# Editing a minibinder against regX3

The target is sensory transduction protein regX3 from Muricomes intestini.

Target sequence: MNSPREEEILTVKDIKLDLIKHEATKNGNKLDLTLKEFDLLKILLQNKGKVLSRNFLLDKIWGYEFYGETRTVDVHIRYLRKKIESSDINEKYIETIRGIGYKIE

Starting binder: SEEEEMLEDLEELVDLMAAFLSNFLKGAVSIELFEEVLEEMEQDLKEFKSKSNGENPEYEEKIKIGEKILKKMKEALERRKQQ

Predicted starting complex, target first:
């Protein structure tokens, strides 16, 4: 009987990412993430506690050959935050480390 | 203050809009990705506009700049789709 693979399910607090189904939920409710937003959340959760630079994120998500500016990462962080961080309950998941990059927990 | 934080956030949005348009014009962003983000940016700007009471000239000016950039983004998208 095969065991589930490590990293098939990634979690932080009430966020759950199912890598097999390619689904994200918050408090059990489906999140409507774009493909890039899903990938961004995935890499941040795979690297909890580590500050990931904009260049690292750009390379991992858009690929080494992408010649757009790192501000593309900032755009996607903005809209990922809007989907997972409720302003009503002052919830924060993604931390900005100014001049360096982004971190979850 | 809350008003200063809103203006700073609006300024950030407008800066991101300009940068993203620039990347699209360079060919670094696909039509599909640009269209997807454009929809989110348009809604985002509408929310800032709905929160205005019309009393802060800097805030109103930044909204107008954002709307001009949004119009340019839509025009750039349409031109690319016709090619």
């Amino acid at each position: 009987m095969n065991s589930p693979r490590e990293e098939e399910i990634l979690t932080v607090k009430d966020i759950k990412l199912d890598l097999i189904k390619h689904e994200a939920t918050k408090n059990g409710n489906k999140l409507d993430l774009t493909l890039k937003e899903f990938d961004l959340l995935k890499i941040l959760l795979q690297n909890k506690g580590k500050v990931l630079s904009r260049n690292f994120l750009l390379d991992k998500i858009w690929g080494y050959e992408f010649y757009g500016e790192t501000r593309t990462v900032d755009v996607h962080i903005r809209y990922l935050r809007k989907k997972i961080e409720s302003s009503d309950i002052n919830e924060k998941y993604i931390e900005t480390i100014r001049g360096i990059g982004y971190k979850i927990e | 203050s809350e008003e200063e934080e809103m203006l700073e956030d609006l300024e950030e949005l407008v800066d991101l809009m300009a940068a993203f348009l620039s990347n699209f014009l360079k060919g670094a962003v696909s039509i599909e990705l640009f269209e997807e983000v454009l929809e989110e940016m348009e809604q985002d700007l509408k929310e800032f506009k709905s929160k205005s009471n019309g009393e802060n000239p800097e805030y109103e000016e930044k909204i107008k700049i954002g709307e001009k950039i949004l119009k340019k983004m839509k025009e750039a998208l349409e031109r690319r789709k016709q090619q």

Every structure and effect on binding described here is predicted by computer, not measured.

## Along the binder's two helices

What happens when binder Asp9 goes to Trp and Glu36 to Thr? Asp9, on helix 1, forms a salt bridge with target Arg78, while Glu36, on helix 2, rests against target Thr34. The variant is expected to be a far weaker binder than the start. It cannot be placed reliably on the target, so the lost charge pair is only a possible cause.

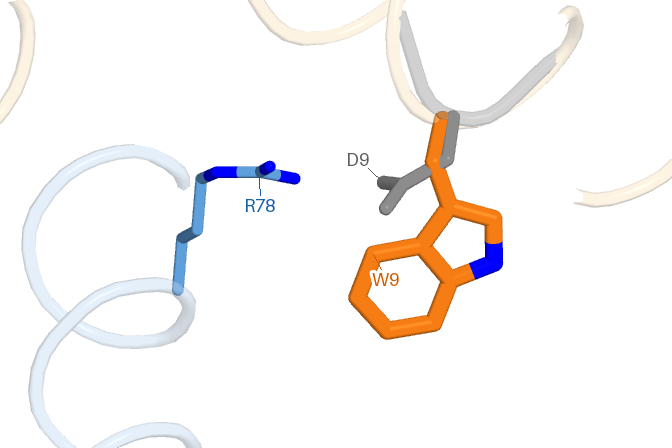
Asp9 to Trp, overlaid on the earlier pose by target Arg78, with the old side chain gray, the new one orange and the target blue. The close-ups each come from a single predicted structure, whose polar contacts are dashed; only those that persist from model to model count as bonds in the text.

How do Leu16 to Glu and Glu36 to Gln fare? Leu16, on helix 1, lies against target Val75 and Arg78, and Glu36 against target Thr34. The pair underperforms badly in silico. No dependable complex emerges, but a charge beside nonpolar target Val75 is plausibly costly.

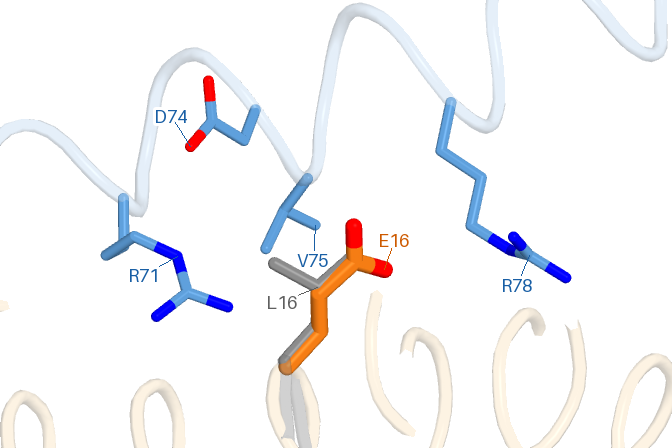
Leu16 to Glu, overlaid on the earlier pose by target Arg71, Asp74, Val75 and Arg78.

What about Ala28 to Lys with Leu33 to Glu? Ala28, in the binder's loop, touches target Tyr67, while Leu33, on helix 2, grazes target Lys36, Trp62 and His76. This is a better predicted binder and becomes the working design.

Lys28 meets target Phe66 and pairs with target Glu69. Glu33 lies against target Lys36 and His76 and hydrogen bonds to target Trp62 and His76, as leucine cannot. Together these gains probably outweigh two losses: Glu12's salt bridge to target Arg78 and Gly27's backbone hydrogen bond to target Tyr67.

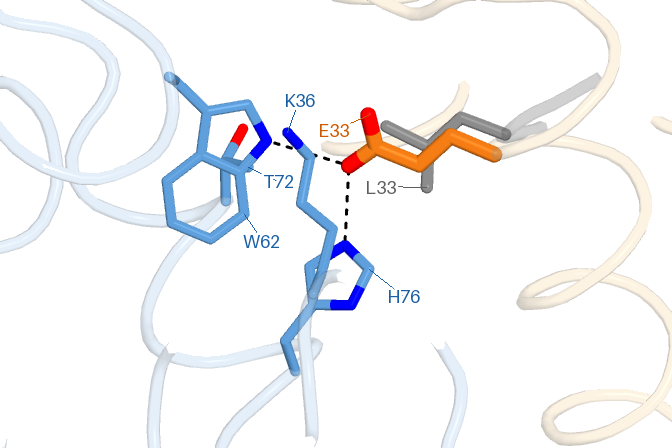
Leu33 to Glu, with target Lys36, Trp62, Thr72 and His76.

## Facing the target helix from Arg71 to Lys83

What follows from Leu16 to Phe and Lys26 to Arg, both on helix 1? Leu16 sits on target Val75, and Lys26 now only brushes target Glu69. Predicted binding is much weaker than the working design's. Phe16 contacts target Thr72, Val75 and His76, while Arg26 finds no lasting partner. Binder Asp9, Ala19 and Phe20 lose contacts as others form, suggesting that the ring shifts the helix.

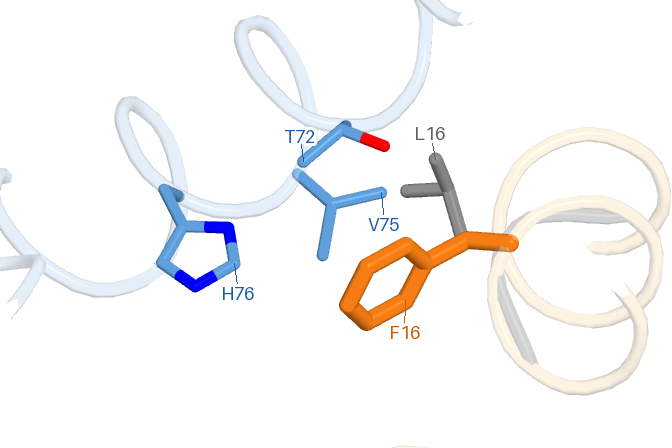
Leu16 to Phe by target Thr72, Val75 and His76, with the old binder overlaid on the new pose.

How does the binder take Asn23 to His and Val37 to Leu? Asn23, on helix 1, hydrogen bonds to target Thr72, and Val37, on helix 2, touches target Val75. The result is a far poorer predicted binder. His23 keeps the bond and adds packing there, while Leu37 moves onto target His76 and Tyr79. Leaving target Val75 may hurt, though either edit could be responsible.

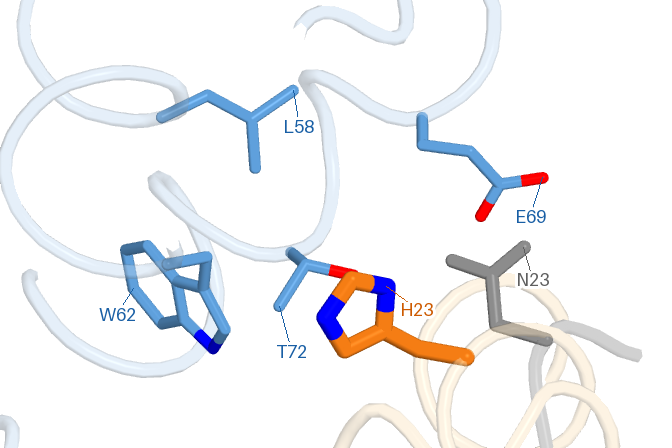
Asn23 to His, with target Leu58, Trp62, Glu69 and Thr72.

What if Leu16 to Phe comes with Asp9 to Ala? Leu16 contacts target Val75, and Asp9 pairs with target Arg78. This round underperforms heavily in silico and gives no trustworthy structure. Both Phe16 variants fare badly, casting suspicion on the ring without isolating it.

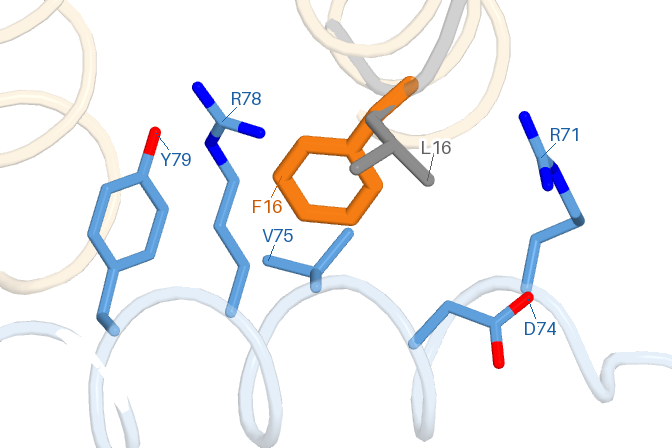
Leu16 to Phe, overlaid on the earlier pose by target Arg71, Asp74, Val75, Arg78 and Tyr79.

What does Glu40 to Met do alone? From helix 2, Glu40 leans on target Tyr79 and pairs with target Lys83, but sits near the like charge of target Glu37. Predicted binding is about the same, and the edit is not kept. Met40 retains the tyrosine contact, and binder Glu47 loses its bridge to target Lys82. Relief from repulsion may offset the lost attraction.

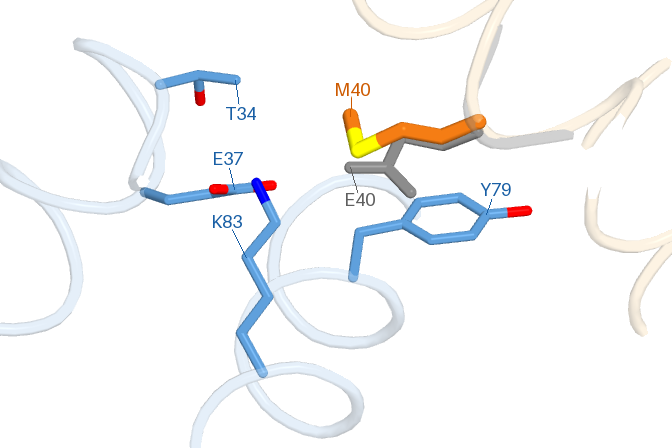
Glu40 to Met, with target Thr34, Glu37, Tyr79 and Lys83.

## Around target Trp62, His76 and Arg78

Where do Leu16 to Tyr and Glu33 to Asp lead? Leu16 rests on target Val75, while Glu33 engages target Lys36, Trp62 and His76. A much weaker binder is expected. Tyr16 spreads across target Arg71, Asp74, Val75 and Arg78, and binder Val37 slips from target Val75 to His76. Asp33 keeps the hydrogen bonds but loses the packing. Extra bulk at 16, shorter reach at 33, or both may be to blame.

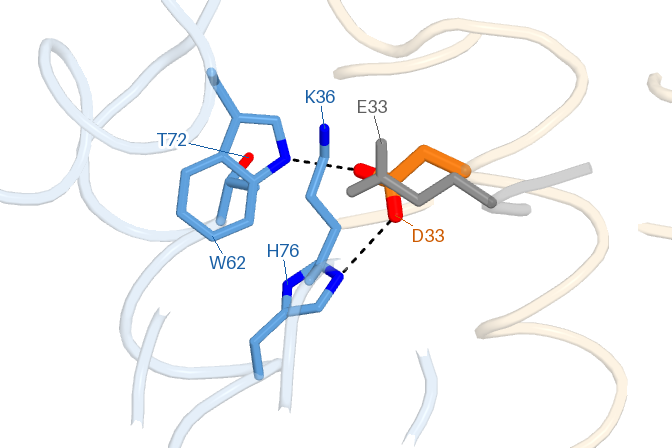
Glu33 to Asp, with target Lys36, Trp62, Thr72 and His76.

What comes of Asp9 to Tyr with Glu12 to Pro? Asp9 bridges to target Arg78, and Glu12 skims target Arg71. In silico, the variant falls far behind. Its placement is uncertain, but the edits remove negative charge, and proline may distort helix 1.

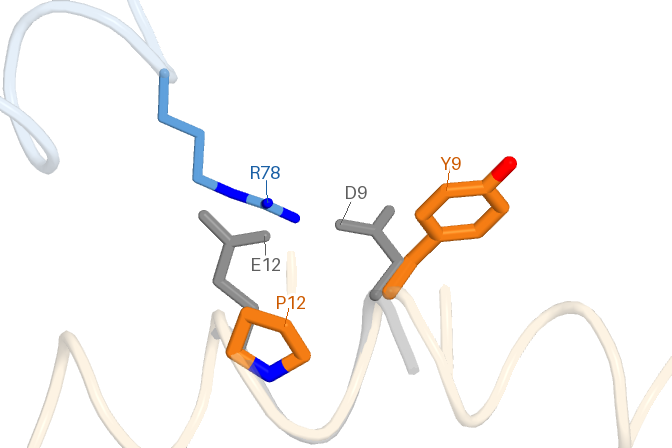
Asp9 to Tyr and Glu12 to Pro, overlaid on the earlier pose by target Arg78.

How about Glu33 to Val and Glu40 to Asp? Glu33 hydrogen bonds to target Trp62 and His76, and Glu40 reaches target Tyr79 and Lys83. This is a much poorer predicted binder. There is no reliable structure to inspect, though valine's side chain cannot form those hydrogen bonds, which may contribute.

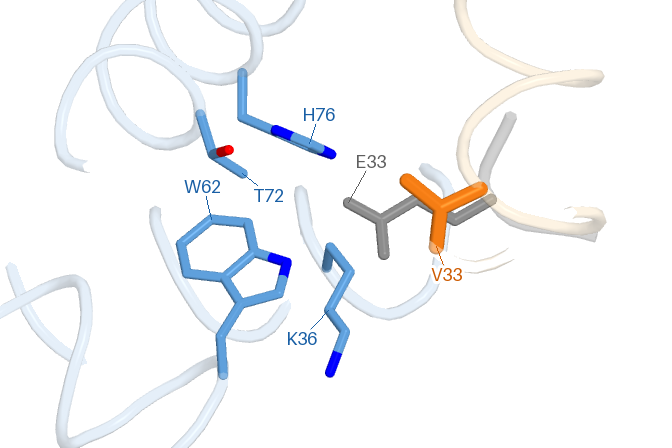
Glu33 to Val, with target Lys36, Trp62, Thr72 and His76.

What is the effect of Asp9 to Ser and Lys26 to His? Asp9 pairs with target Arg78, while Lys26 lightly touches target Glu69. The design underperforms by a wide margin in silico. Ser9 hardly reaches the arginine, and His26 has no stable contact. Binder Glu12 takes over the bridge to target Arg78, so the contacts do not readily explain so large a drop.

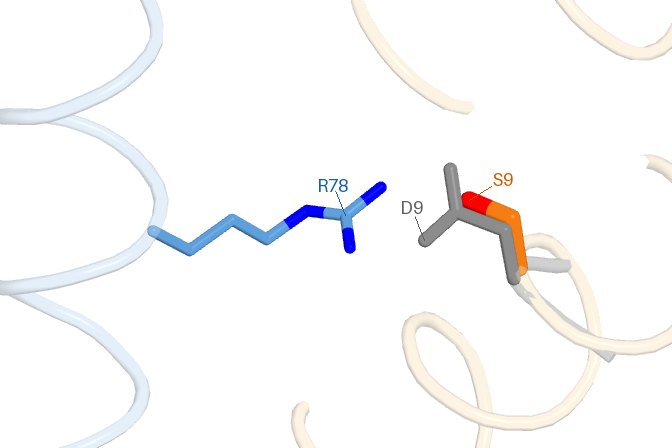
Asp9 to Ser, with target Arg78.

What results from Lys28 to Val and Glu33 to Lys? Lys28 contacts target Phe66 and Glu69, and Glu33 contacts target Lys36, Trp62 and His76. Binding is expected to be far weaker. The bound arrangement is unclear, but Val28 cannot form a salt bridge, and Lys33 may repel target Lys36.

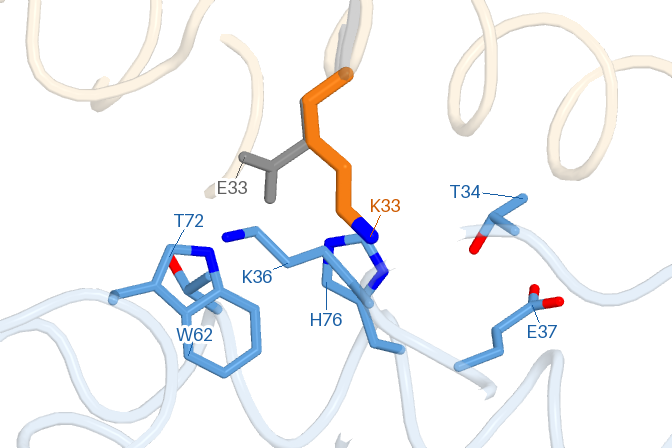
Glu33 to Lys, overlaid on the earlier pose by target Thr34, Lys36, Glu37, Trp62, Thr72 and His76.

## Around target Glu69 and Tyr79

How does Asn23 to Ile fare alone? Asn23 hydrogen bonds to target Thr72. The variant outperforms the working design in silico and replaces it. Ile23 nestles against target Glu69 and Thr72, and binder Leu16 regains contact with target Arg78. A well-fitting nonpolar side chain seems worth more here than the hydrogen bond.

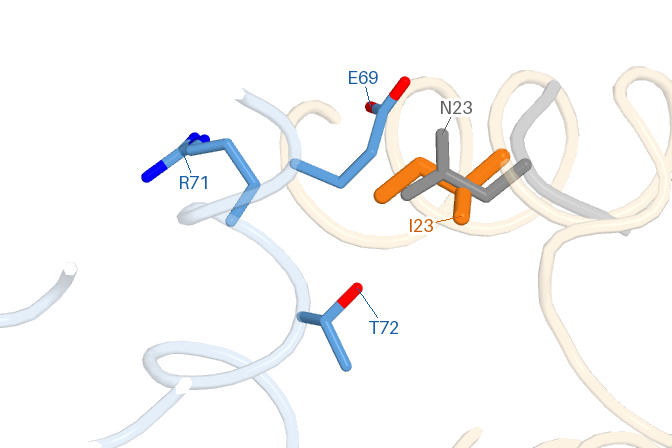
Asn23 to Ile, with target Glu69, Arg71 and Thr72.

What do Glu12 to Met and Leu13 to Pro bring to helix 1? Both old residues graze target Arg78, and Leu13 also brushes target Tyr79. Predicted binding hardly moves, and neither edit is kept. Met12 stays marginal, while Pro13 settles against target Arg78, perhaps compensating as binder Asp9 loses its salt bridge there.

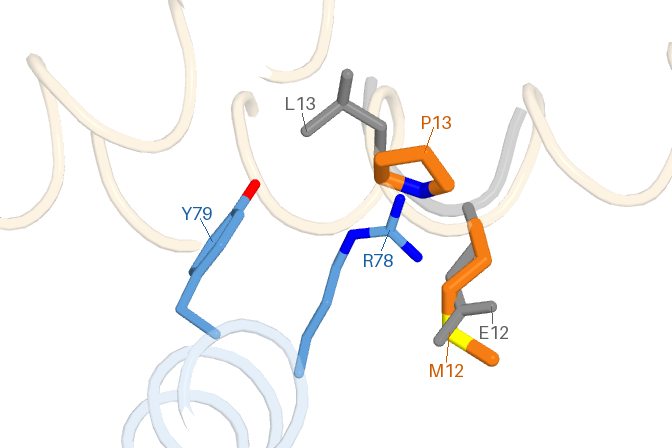
Leu13 to Pro and Glu12 to Met, with target Arg78 and Tyr79.

What happens with Lys26 to Asn? In the working design, Lys26 forms a salt bridge with target Glu69. The two designs are about level in silico, so lysine stays. Asn26 scarcely reaches the glutamate, suggesting that this bridge adds little.

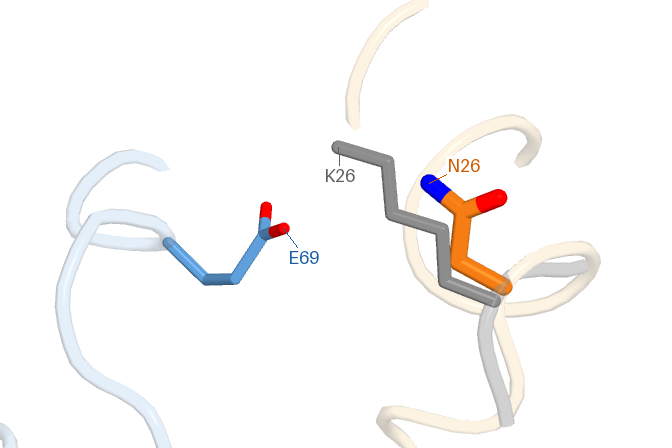
Lys26 to Asn, with target Glu69.

And Lys26 to His with Phe48 to Gln? Lys26 pairs with target Glu69, while Phe48, on helix 2, just reaches target Arg78. The variant is a comparable predicted binder and is set aside. His26 loses steady contact, Gln48 stays peripheral, and binder Glu12 gains a bridge to target Arg78. Both edited positions appear tolerant here.

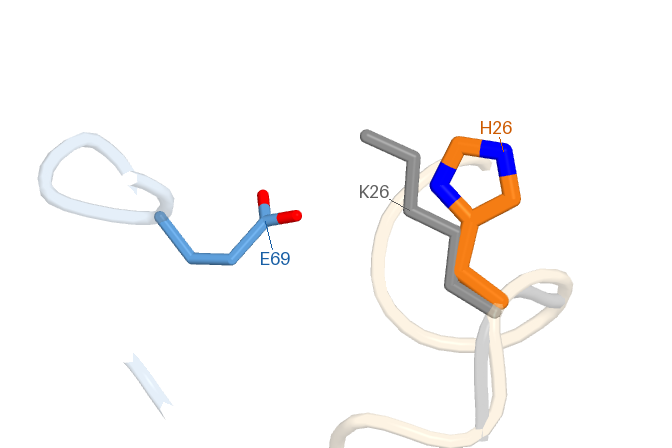
Lys26 to His, with target Glu69.

How do Lys26 to Arg and Glu40 to Lys compare? Lys26 bridges to target Glu69, and Glu40 lies on target Tyr79 near target Glu37 and Lys83. Expected binding is essentially unchanged, and the working design stands. Arg26 keeps its bridge. Lys40 stays on the tyrosine and pairs with target Glu37 but faces the like charge of target Lys83, probably trading one repulsion for another.

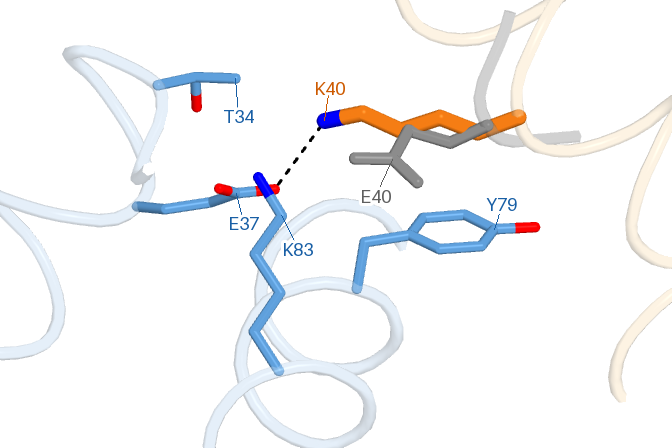
Glu40 to Lys, with target Thr34, Glu37, Tyr79 and Lys83.

What about Ser30 to Pro with Glu40 to Met? Ser30, in the loop, has no persistent target contact, while Glu40 sits among target Glu37, Tyr79 and Lys83. The combination is expected to be a stronger binder, and both edits are kept. Met40 holds the tyrosine without a charge conflict, and Pro30 stays off the target. Proline may stiffen the loop, but it is never tested alone, and Met40 by itself is neutral in an earlier design, so the gain belongs to the pair.

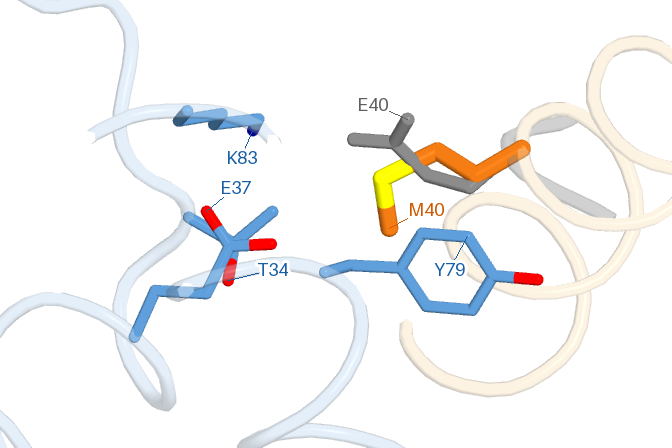
Glu40 to Met, with target Thr34, Glu37, Tyr79 and Lys83.

## The whole interface

The best design carries Asn23 to Ile, Ala28 to Lys, Ser30 to Pro, Leu33 to Glu and Glu40 to Met. It is a far better predicted binder than the start, with a confidently modelled interface.

Final binder: SEEEEMLEDLEELVDLMAAFLSIFLKGKVPIEEFEEVLEMMEQDLKEFKSKSNGENPEYEEKIKIGEKILKKMKEALERRKQQ

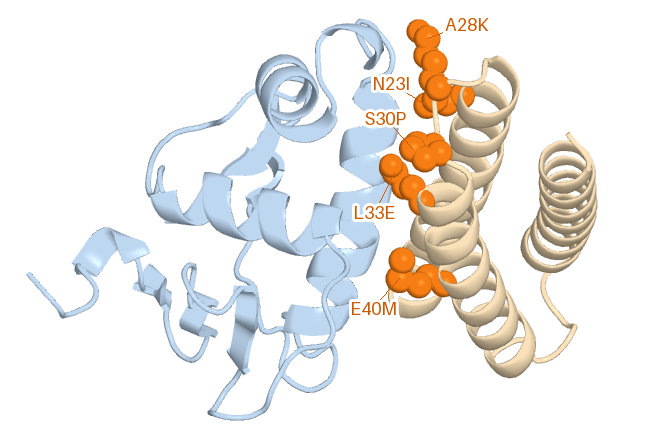
The final complex, with the target pale blue, the binder pale orange and the changed side chains as orange spheres.

The predictions favor a nonpolar center, with binder Leu16, Phe20, Val37 and Met41 around target Val75, flanked by Ile23 on target Thr72 and Met40 on target Tyr79. Met40 gains in company with Pro30 in the loop.

Around that center they favor matching polar groups: Glu33 reaching target Trp62 and His76, and Lys28 beside target Glu69. Binder acids at 9, 12, 44 and 47 meet target Arg78 and Lys82, though positions 44 and 47, like 20 and 41, go untested. Position 26 accepts several side chains once Ile23 is present.

The predictions disfavor an aromatic or acidic residue at 16, replacing Asp9 or Glu33, and combining His23 with Leu37. Each of these cautions rests on paired edits.